Side chain choices in a nanobody against a HicA family toxin

The starting design is a 120-residue nanobody (VHH), modelled against a bacterial addiction module toxin of the HicA family. It sits across a patch of strands and the adjoining loop, using all three CDRs and part of its framework. Nothing here rests on a binding experiment: structures and outcomes are all predicted.

Target sequence: MPRLPRITGDEALRALRKAGWREVRRRGSHVMLHHESRPGRVVVPVHAGTILKPKTLLSILDQAGIDTDQFRGLL

Starting nanobody: QVQLVESGGGLVQAGGSLRLSCAASGSIFSIIMMGWYRQAPGKQRELVAAIFDEDFLLYGDFVKGRFTISRGNAKNTVYLQMNSLSVEDTAVYYCAAFIRDRGGISGIYWGQGTQVTVSS

In silico complex, binder last:
């Protein structure tokens, strides 16, 4: 089982953009993404230099409908 | 355990207007997004309009100010007011939603689709 990467919110945003997710709103430190062909949203907290907590990253992946292996391929 | 029912489609002359409605029912804890997608023959399904919690609105680029999504007085109902329709708007319009049910599971839900046909 691949281990969860240690990345910042900005790094997660960059990876999600490669998967077709686009920023549609920012509210404080939170960035909201939408995918043009898939109903739903992904919310990514962005704090400068801060590594996402493991549970937060797993939630982001679940919202995006991608597994850890797919996500690593976008980093 | 969640169902979306859309209505209001039909035949309309170019330049005319239609109002679509969609109601969500079932085991709903919260509605994160409701909106409309459309699919014309031979084309991919595309976003028309969406409304998110706290009334953030998103429209497809082709809408160009002609359509307005709004929330009804009932929390689980949305409307799409479509003005200045052209033949290019002919498609099946699907209500879509991203909903958290009372069991805590989030999912994507689609309506059955309603036909909109714009004649010249």
């Amino acid at each position: 089982m691949p281990r969860l990467p240690r990345i910042t919110g900005d790094e997660a945003l960059r990876a999600l953009r490669k998967a077709g997710w686009r920023e549609v709103r920012r509210r404080g430190s939170h960035v909201m993404l939408h995918h043009e062909s898939r109903p739903g949203r992904v919310v990514v907290p962005v704090h400068a230099g801060t590594i996402l907590k493991p549970k937060t990253l797993l939630s982001i992946l679940d919202q995006a409908g991608i597994d850890t292996d797919q996500f690593r391929g976008l980093l | 355990q969640v169902q979306l029912v859309e209505s209001g489609g039909g035949l309309v002359q170019a330049g005319g207007s239609l109002r679509l409605s969609c109601a969500a029912s079932g085991s709903i804890f919260s509605i994160i997004m409701m909106g409309w997608y459309r699919q014309a023959p031979g084309k991919q399904r595309e976003l028309v309009a969406a409304i998110f919690d706290e009334d953030f609105l998103l429209y497809g680029d082709f809408v160009k100010g002609r359509f307005t999504i709004s929330r009804g007085n009932a929390k689980n109902t949305v409307y799409l007011q479509m003005n200045s329709l052209s033949v290019e708007d002919t498609a099946v319009y699907y209500c879509a939603a991203f909903i958290r049910d009372r069991g805590g599971i989030s999912g994507i839900y689609w309506g059955q689709g309603t036909q909109v046909t714009v004649s010249s």

Numbering runs sequentially along each chain, with no antibody scheme, and residues belong to the nanobody unless marked as the target's. CDR2 covers the strands, with F56 against target V24, R25 and M32, L58 against target V24 and H34, and F52 against target M32 and R41. D53 forms a salt bridge with target R41, which I32 also touches, and E54 forms one with target R27. Target P39 is surrounded by M33, Y37, A96, I108 and W110. I108 also reaches target R38, F98 lies on target G40, and framework L47 rests on target H34. Each mutant is compared with the baseline, the best design up to that point.

The first mutant combines D53->E and F98->S, and it is predicted to bind about the same as the baseline. The longer acid in CDR2 keeps the salt bridge to target R41, while the small serine in CDR3 only grazes target P39 and G40. Y37 gains a hydrogen bond to target H34, and E54 switches from target R27 to R41. Gains and losses may cancel, and neither substitution is kept.

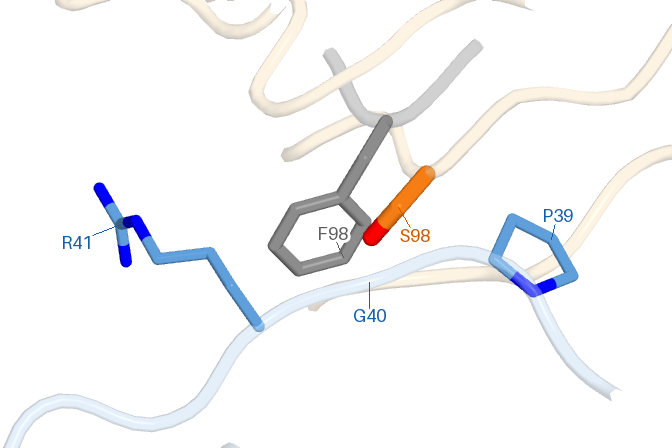
F98->S beside target P39, G40 and R41, with the old side chain gray, the new one orange and target residues blue. Dashes in these pictures mark polar contacts in a single prediction; some don't hold up in repeat predictions, and the text doesn't count them.

The predicted outcome of F52->L with D53->T is a less stable complex. The pair removes a ring from target M32 and R41 and takes away that arginine's charge partner. Either loss could matter, but the mutant has no reliable docked position from which to read new contacts.

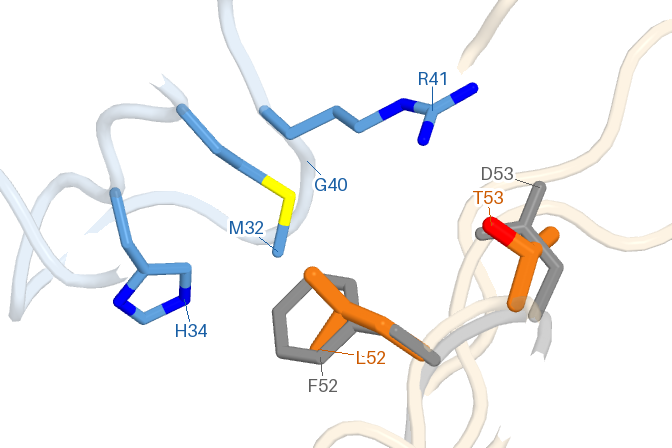
F52->L and D53->T overlaid on the baseline pose, with target M32, H34, G40 and R41.

Given E54->D, the nanobody is expected to bind much as before. The shorter CDR2 acid pairs with target R25 in place of R27, and Y37 picks up a hydrogen bond to target H34. In this background, one arginine for another looks like an even trade, so the baseline stands.

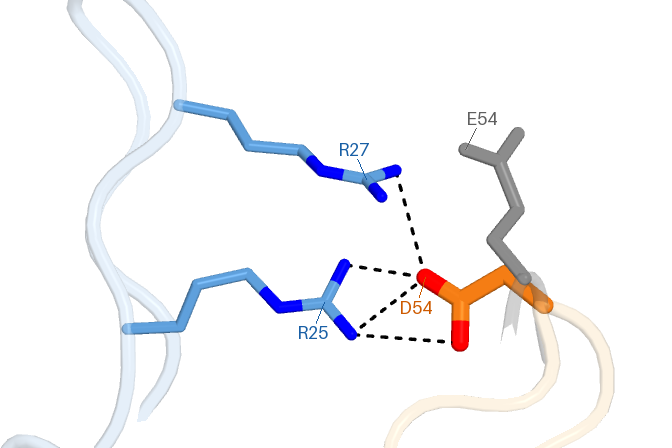
E54->D with target R25 and R27.

Against the baseline, the D53->W mutant is predicted to bind more weakly. A bulky, neutral indole cannot replace the aspartate's salt bridge to target R41. Lost charge and crowding are both plausible causes, though the placement is too uncertain to tell them apart.

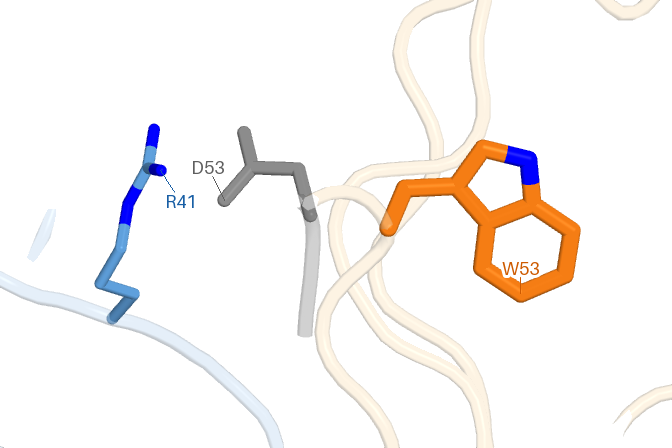
D53->W with target R41.

I32->F, in CDR1, destabilizes the modelled complex. Isoleucine lies against target R41, and with phenylalanine the nanobody finds no dependable pose, so the contacts leave the loss unexplained.

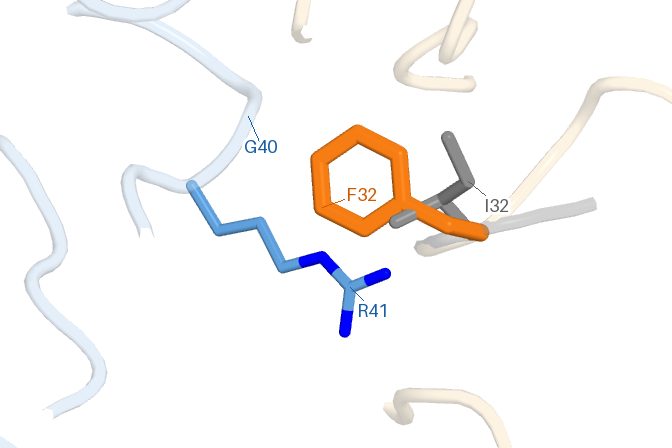
I32->F overlaid on the baseline pose, with target G40 and R41.

If I32->F comes with I108->N, the nanobody is expected to bind about as well as the baseline. Here F32 does rest on target R41, so the ring can fit. N108 in CDR3 keeps target P39 but loses target R38. Meanwhile M33 reaches target G40, and Y37 touches target R38 and hydrogen bonds to the backbone of target H35. The asparagine seems to offset the cost of the phenylalanine, but the pair is not carried forward.

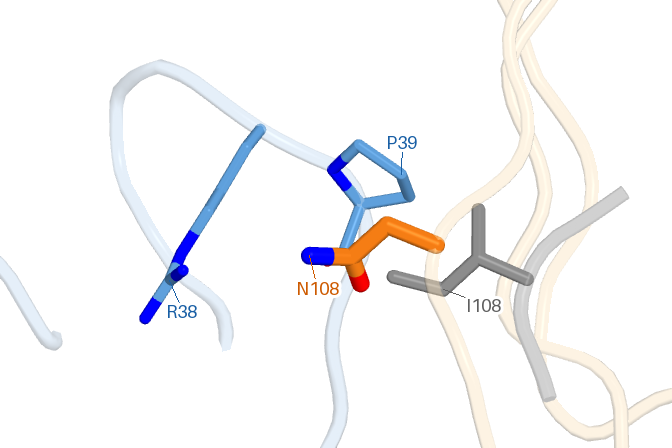
I108->N with target R38 and P39.

The E54->A mutant and the baseline come out about level in predicted binding. Alanine gives up the salt bridge to target R27 and makes no lasting contact, while M33 gains target G40 and Y37 gains target R38. That bridge appears dispensable in the starting design, which remains the baseline.

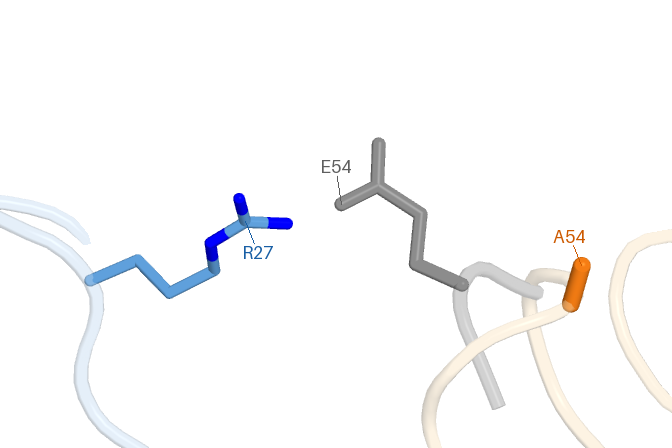
E54->A with target R27.

The computed effect of I32->M plus D53->G is to destabilize the complex. Both original side chains meet target R41, one by packing and one by charge. Flexible methionine and a glycine with no side chain may hold it poorly, but the new geometry is unresolved and the blame cannot be divided.

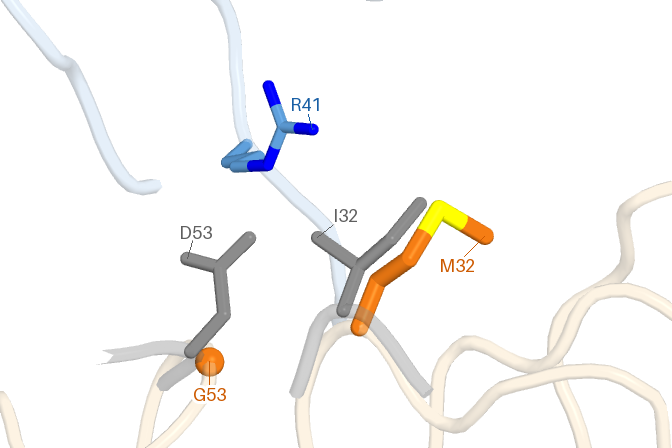
I32->M and D53->G with target R41.

With D53->E and E54->W, the nanobody is predicted to bind worse. The original acids pair with target R41 and R27 respectively, and the mutant yields no trustworthy contacts. Since E53 is tolerated in another mutant and position 54 can lose its charge, suspicion falls on the tryptophan's bulk, though it is not tested alone.

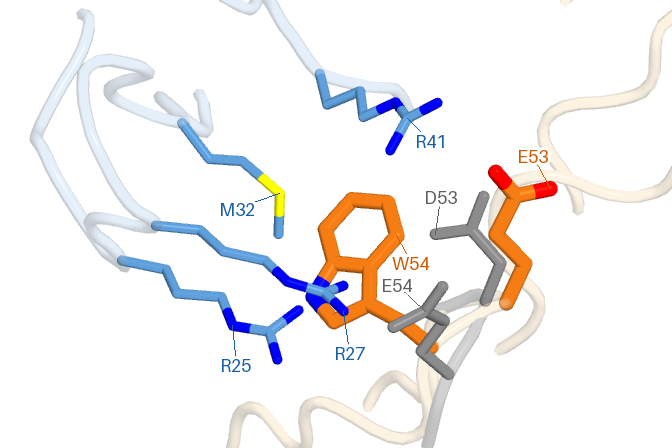
D53->E and E54->W overlaid on the baseline pose, with target R25, R27, M32 and R41.

Compared with the baseline, the mutant carrying F98->N and I108->D is predicted to bind tighter. Where isoleucine only leans on target R38, D108 forms a salt bridge with it and still touches target P39. N98 contacts target P39 as well as G40. Y37 adds packing with target E36 and R38 and a hydrogen bond to the backbone of target H35. Small polar groups in CDR3 plausibly suit this charged loop, and both substitutions enter the baseline.

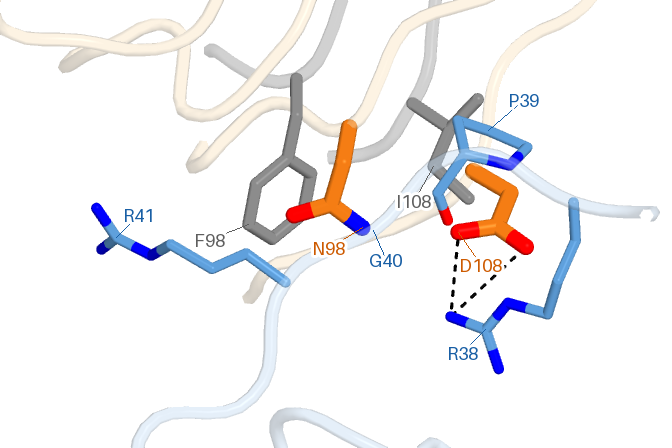
F98->N and I108->D with target R38, P39, G40 and R41.

D108->N leaves the predicted complex less stable. The amide stays on target P39 but loses the salt bridge to target R38, and Y37 comes off target E36. Because asparagine is nearly the same shape as aspartate, this is good evidence that the charge helps in this background. D108 stays.

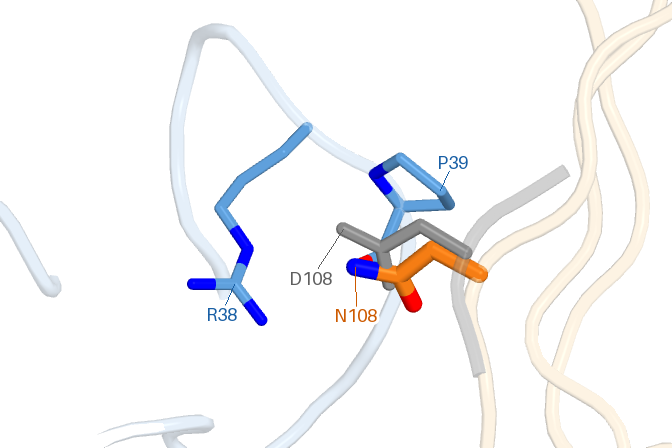
D108->N with target R38 and P39.

Give the nanobody M33->E and it is expected to bind better. Methionine at this CDR1 position offers only packing against target P39. Glutamate keeps that and adds hydrogen bonds to target H34 and the backbone of target G40, so it probably benefits from similar reach with a polar tip. Y37 also gains packing with target H34. The gain survives some apparent costs: D53 loses its bridge to target R41, Y37 loses its bond to target H35, and framework E46 comes up against the like-charged target E36. E33 joins the baseline.

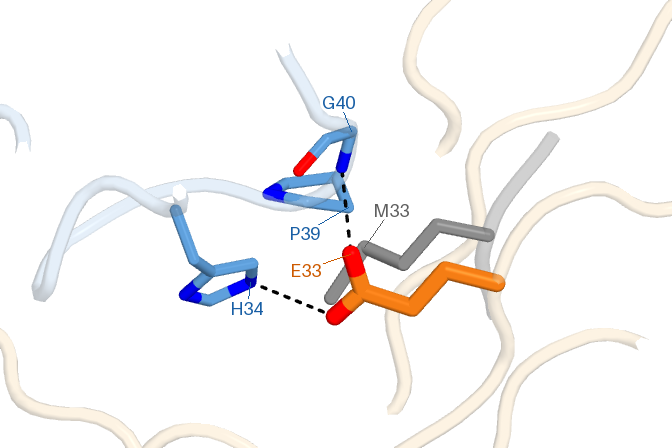
M33->E with target H34, P39 and G40.

Next to this baseline, the F56->Q mutant is predicted to bind far more weakly. The CDR2 phenylalanine spans target V24, R25 and M32, whereas glutamine only brushes the latter two. E46 and the L47 backbone also lose their contacts with target E36. A polar amide is presumably a poor replacement for a broad nonpolar face on these strands.

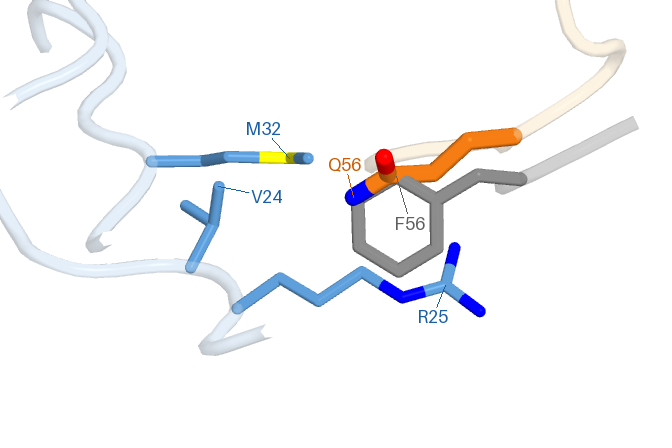
F56->Q with target V24, R25 and M32.

E54->D, tried on the current baseline, stabilizes the modelled complex. By now E54 bridges both target R25 and R27. Aspartate keeps only the former, but neighbouring D53 regains its salt bridge to target R41. The shorter acid may let CDR2 settle better, and since the same substitution is neutral in the starting design, the benefit seems to depend on the intervening changes. D54 is carried forward.

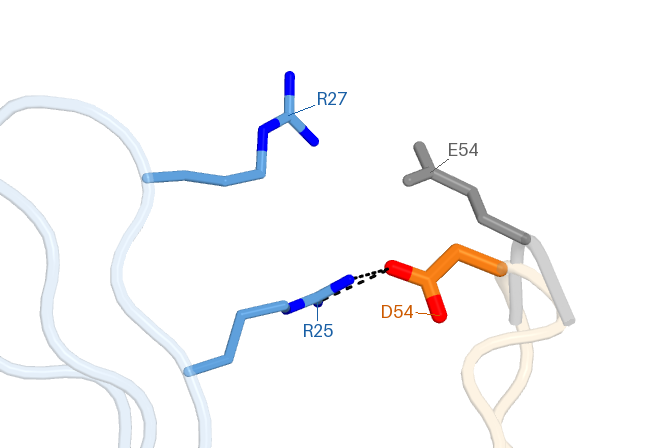
E54->D with target R25 and R27.

If the nanobody takes F52->Y and D108->T, it is predicted to bind worse. Tyrosine retains the ring's contacts with target M32, H34 and R41 and adds a hydrogen bond to the backbone of target G40. Threonine keeps target P39 but cannot form the salt bridge to target R38, and both I32 and D53 lose their hold on target R41. The lost charge pairs may outweigh the new bond, though neither substitution is isolated.

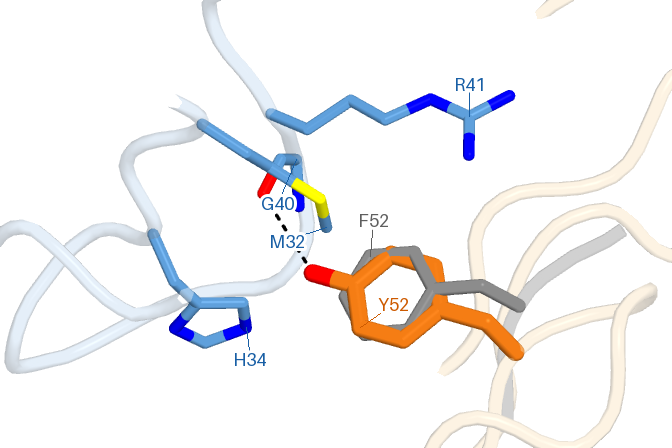
F52->Y with target M32, H34, G40 and R41.

The mutant with I32->E and D108->N roughly ties the baseline in predicted binding. Despite its charge, E32 hardly reaches target R41. N108 trades the bridge to target R38 for a hydrogen bond to the backbone of target P39, which N98 no longer touches. Compensation may come from elsewhere, as D61 pairs with target R22 and the close approach of like charges between E46 and target E36 disappears. The baseline is unchanged.

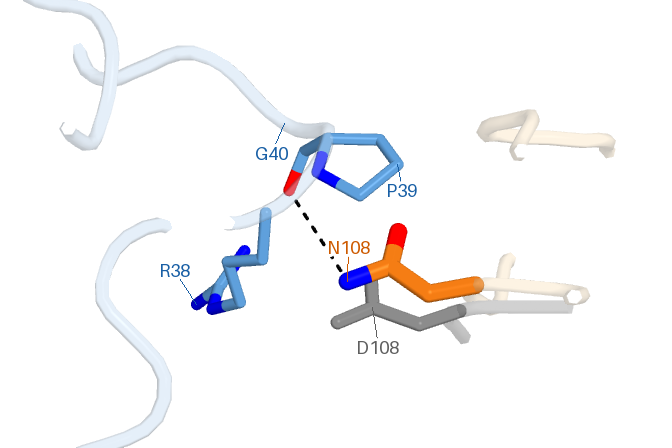
D108->N with target R38, P39 and G40.

The predicted outcome of E33->T with F52->L is a much less stable complex. Threonine bonds to the backbone of target P39 but lacks glutamate's bonds to target H34 and G40. Leucine keeps target M32 and loses target H34 and R41. Y37 also stops packing against target H34, so stripping that histidine of partners is a likely cause, with each substitution's share unknown.

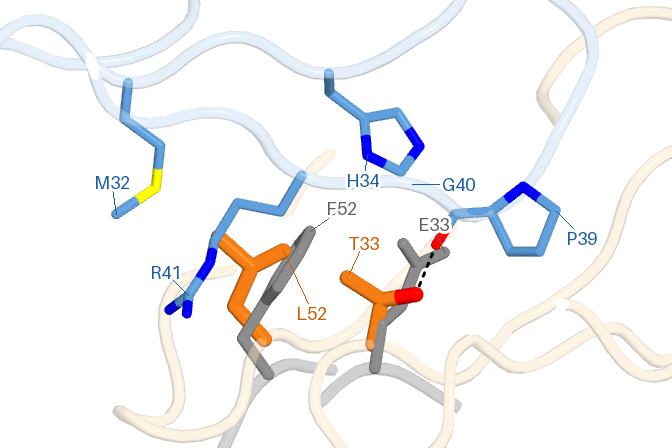
E33->T and F52->L with target M32, H34, P39, G40 and R41.

Given F56->Q now that D54 is in place, the nanobody is expected to bind worse. This time glutamine lies along target R25 and hydrogen bonds to target R25 and R27, which may explain the smaller penalty. It still leaves target V24 and M32 without the ring's nonpolar cover.

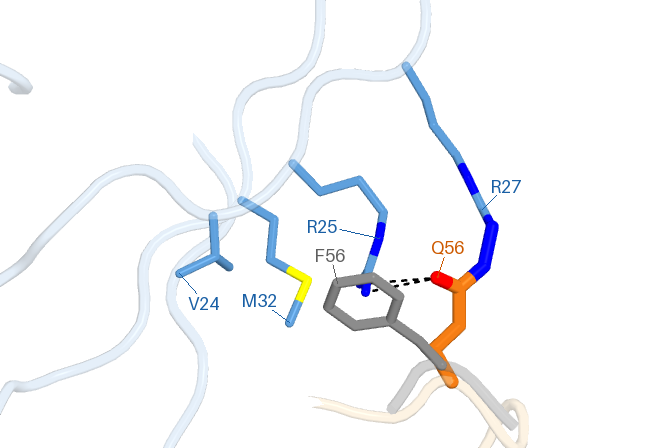
F56->Q with target V24, R25, R27 and M32.

Relative to the baseline, the mutant with F52->K and A96->V is predicted to bind far more weakly, and it has no convincing pose. Lysine replaces the ring on target M32, H34 and R41 with a positive charge that could repel the arginine. Valine in CDR3 adds bulk where alanine meets target P39. Either could be responsible.

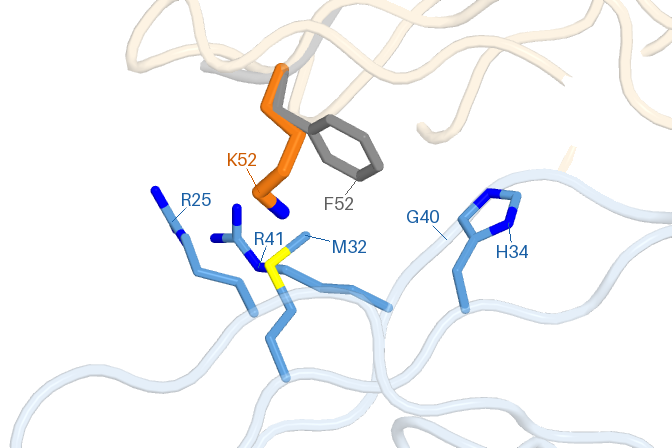
F52->K overlaid on the baseline pose, with target R25, M32, H34, G40 and R41.

The best design overall carries M33->E, E54->D, F98->N and I108->D. It is predicted to bind far better than the start, and its interface is modelled with confidence.

Final nanobody: QVQLVESGGGLVQAGGSLRLSCAASGSIFSIIEMGWYRQAPGKQRELVAAIFDDDFLLYGDFVKGRFTISRGNAKNTVYLQMNSLSVEDTAVYYCAANIRDRGGISGDYWGQGTQVTVSS

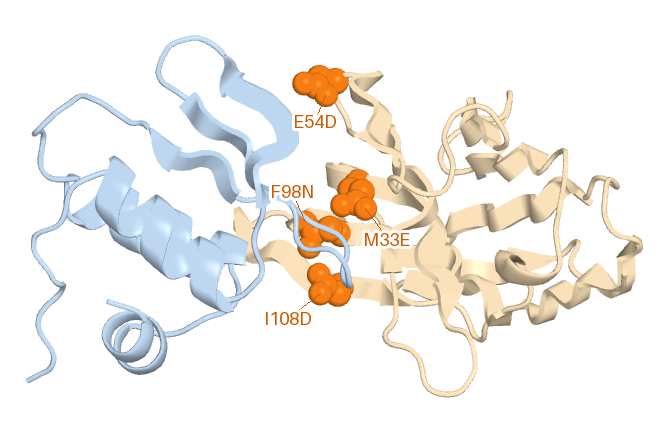
The whole final complex, with the target pale blue, the nanobody pale orange and side chains that differ from the start as orange spheres.

For this target, the predictions favor nonpolar cover on the strands and well-placed polar groups along the loop. On the strands, that means F56 over target V24 and M32, with L58 alongside and F52 across target M32, H34 and R41. The case for F56 is direct, while F52 is only ever changed alongside another residue. Along the loop, the favored design encloses target P39 with Y37, A96, N98 and W110, and framework R45 and L47 hydrogen bond to target S37 and E36.

The predictions also favor acids with specific partners: E33 for target H34 and the G40 backbone, D108 for target R38, D53 for target R41 and, once the other substitutions are present, D54 for target R25. They argue against glutamine at 56, against neutralizing 108 without compensation, and against replacing the acid at 53 or the ring at 52. An added hydrogen bond is not expected to pay for itself when it costs nonpolar packing or a useful salt bridge.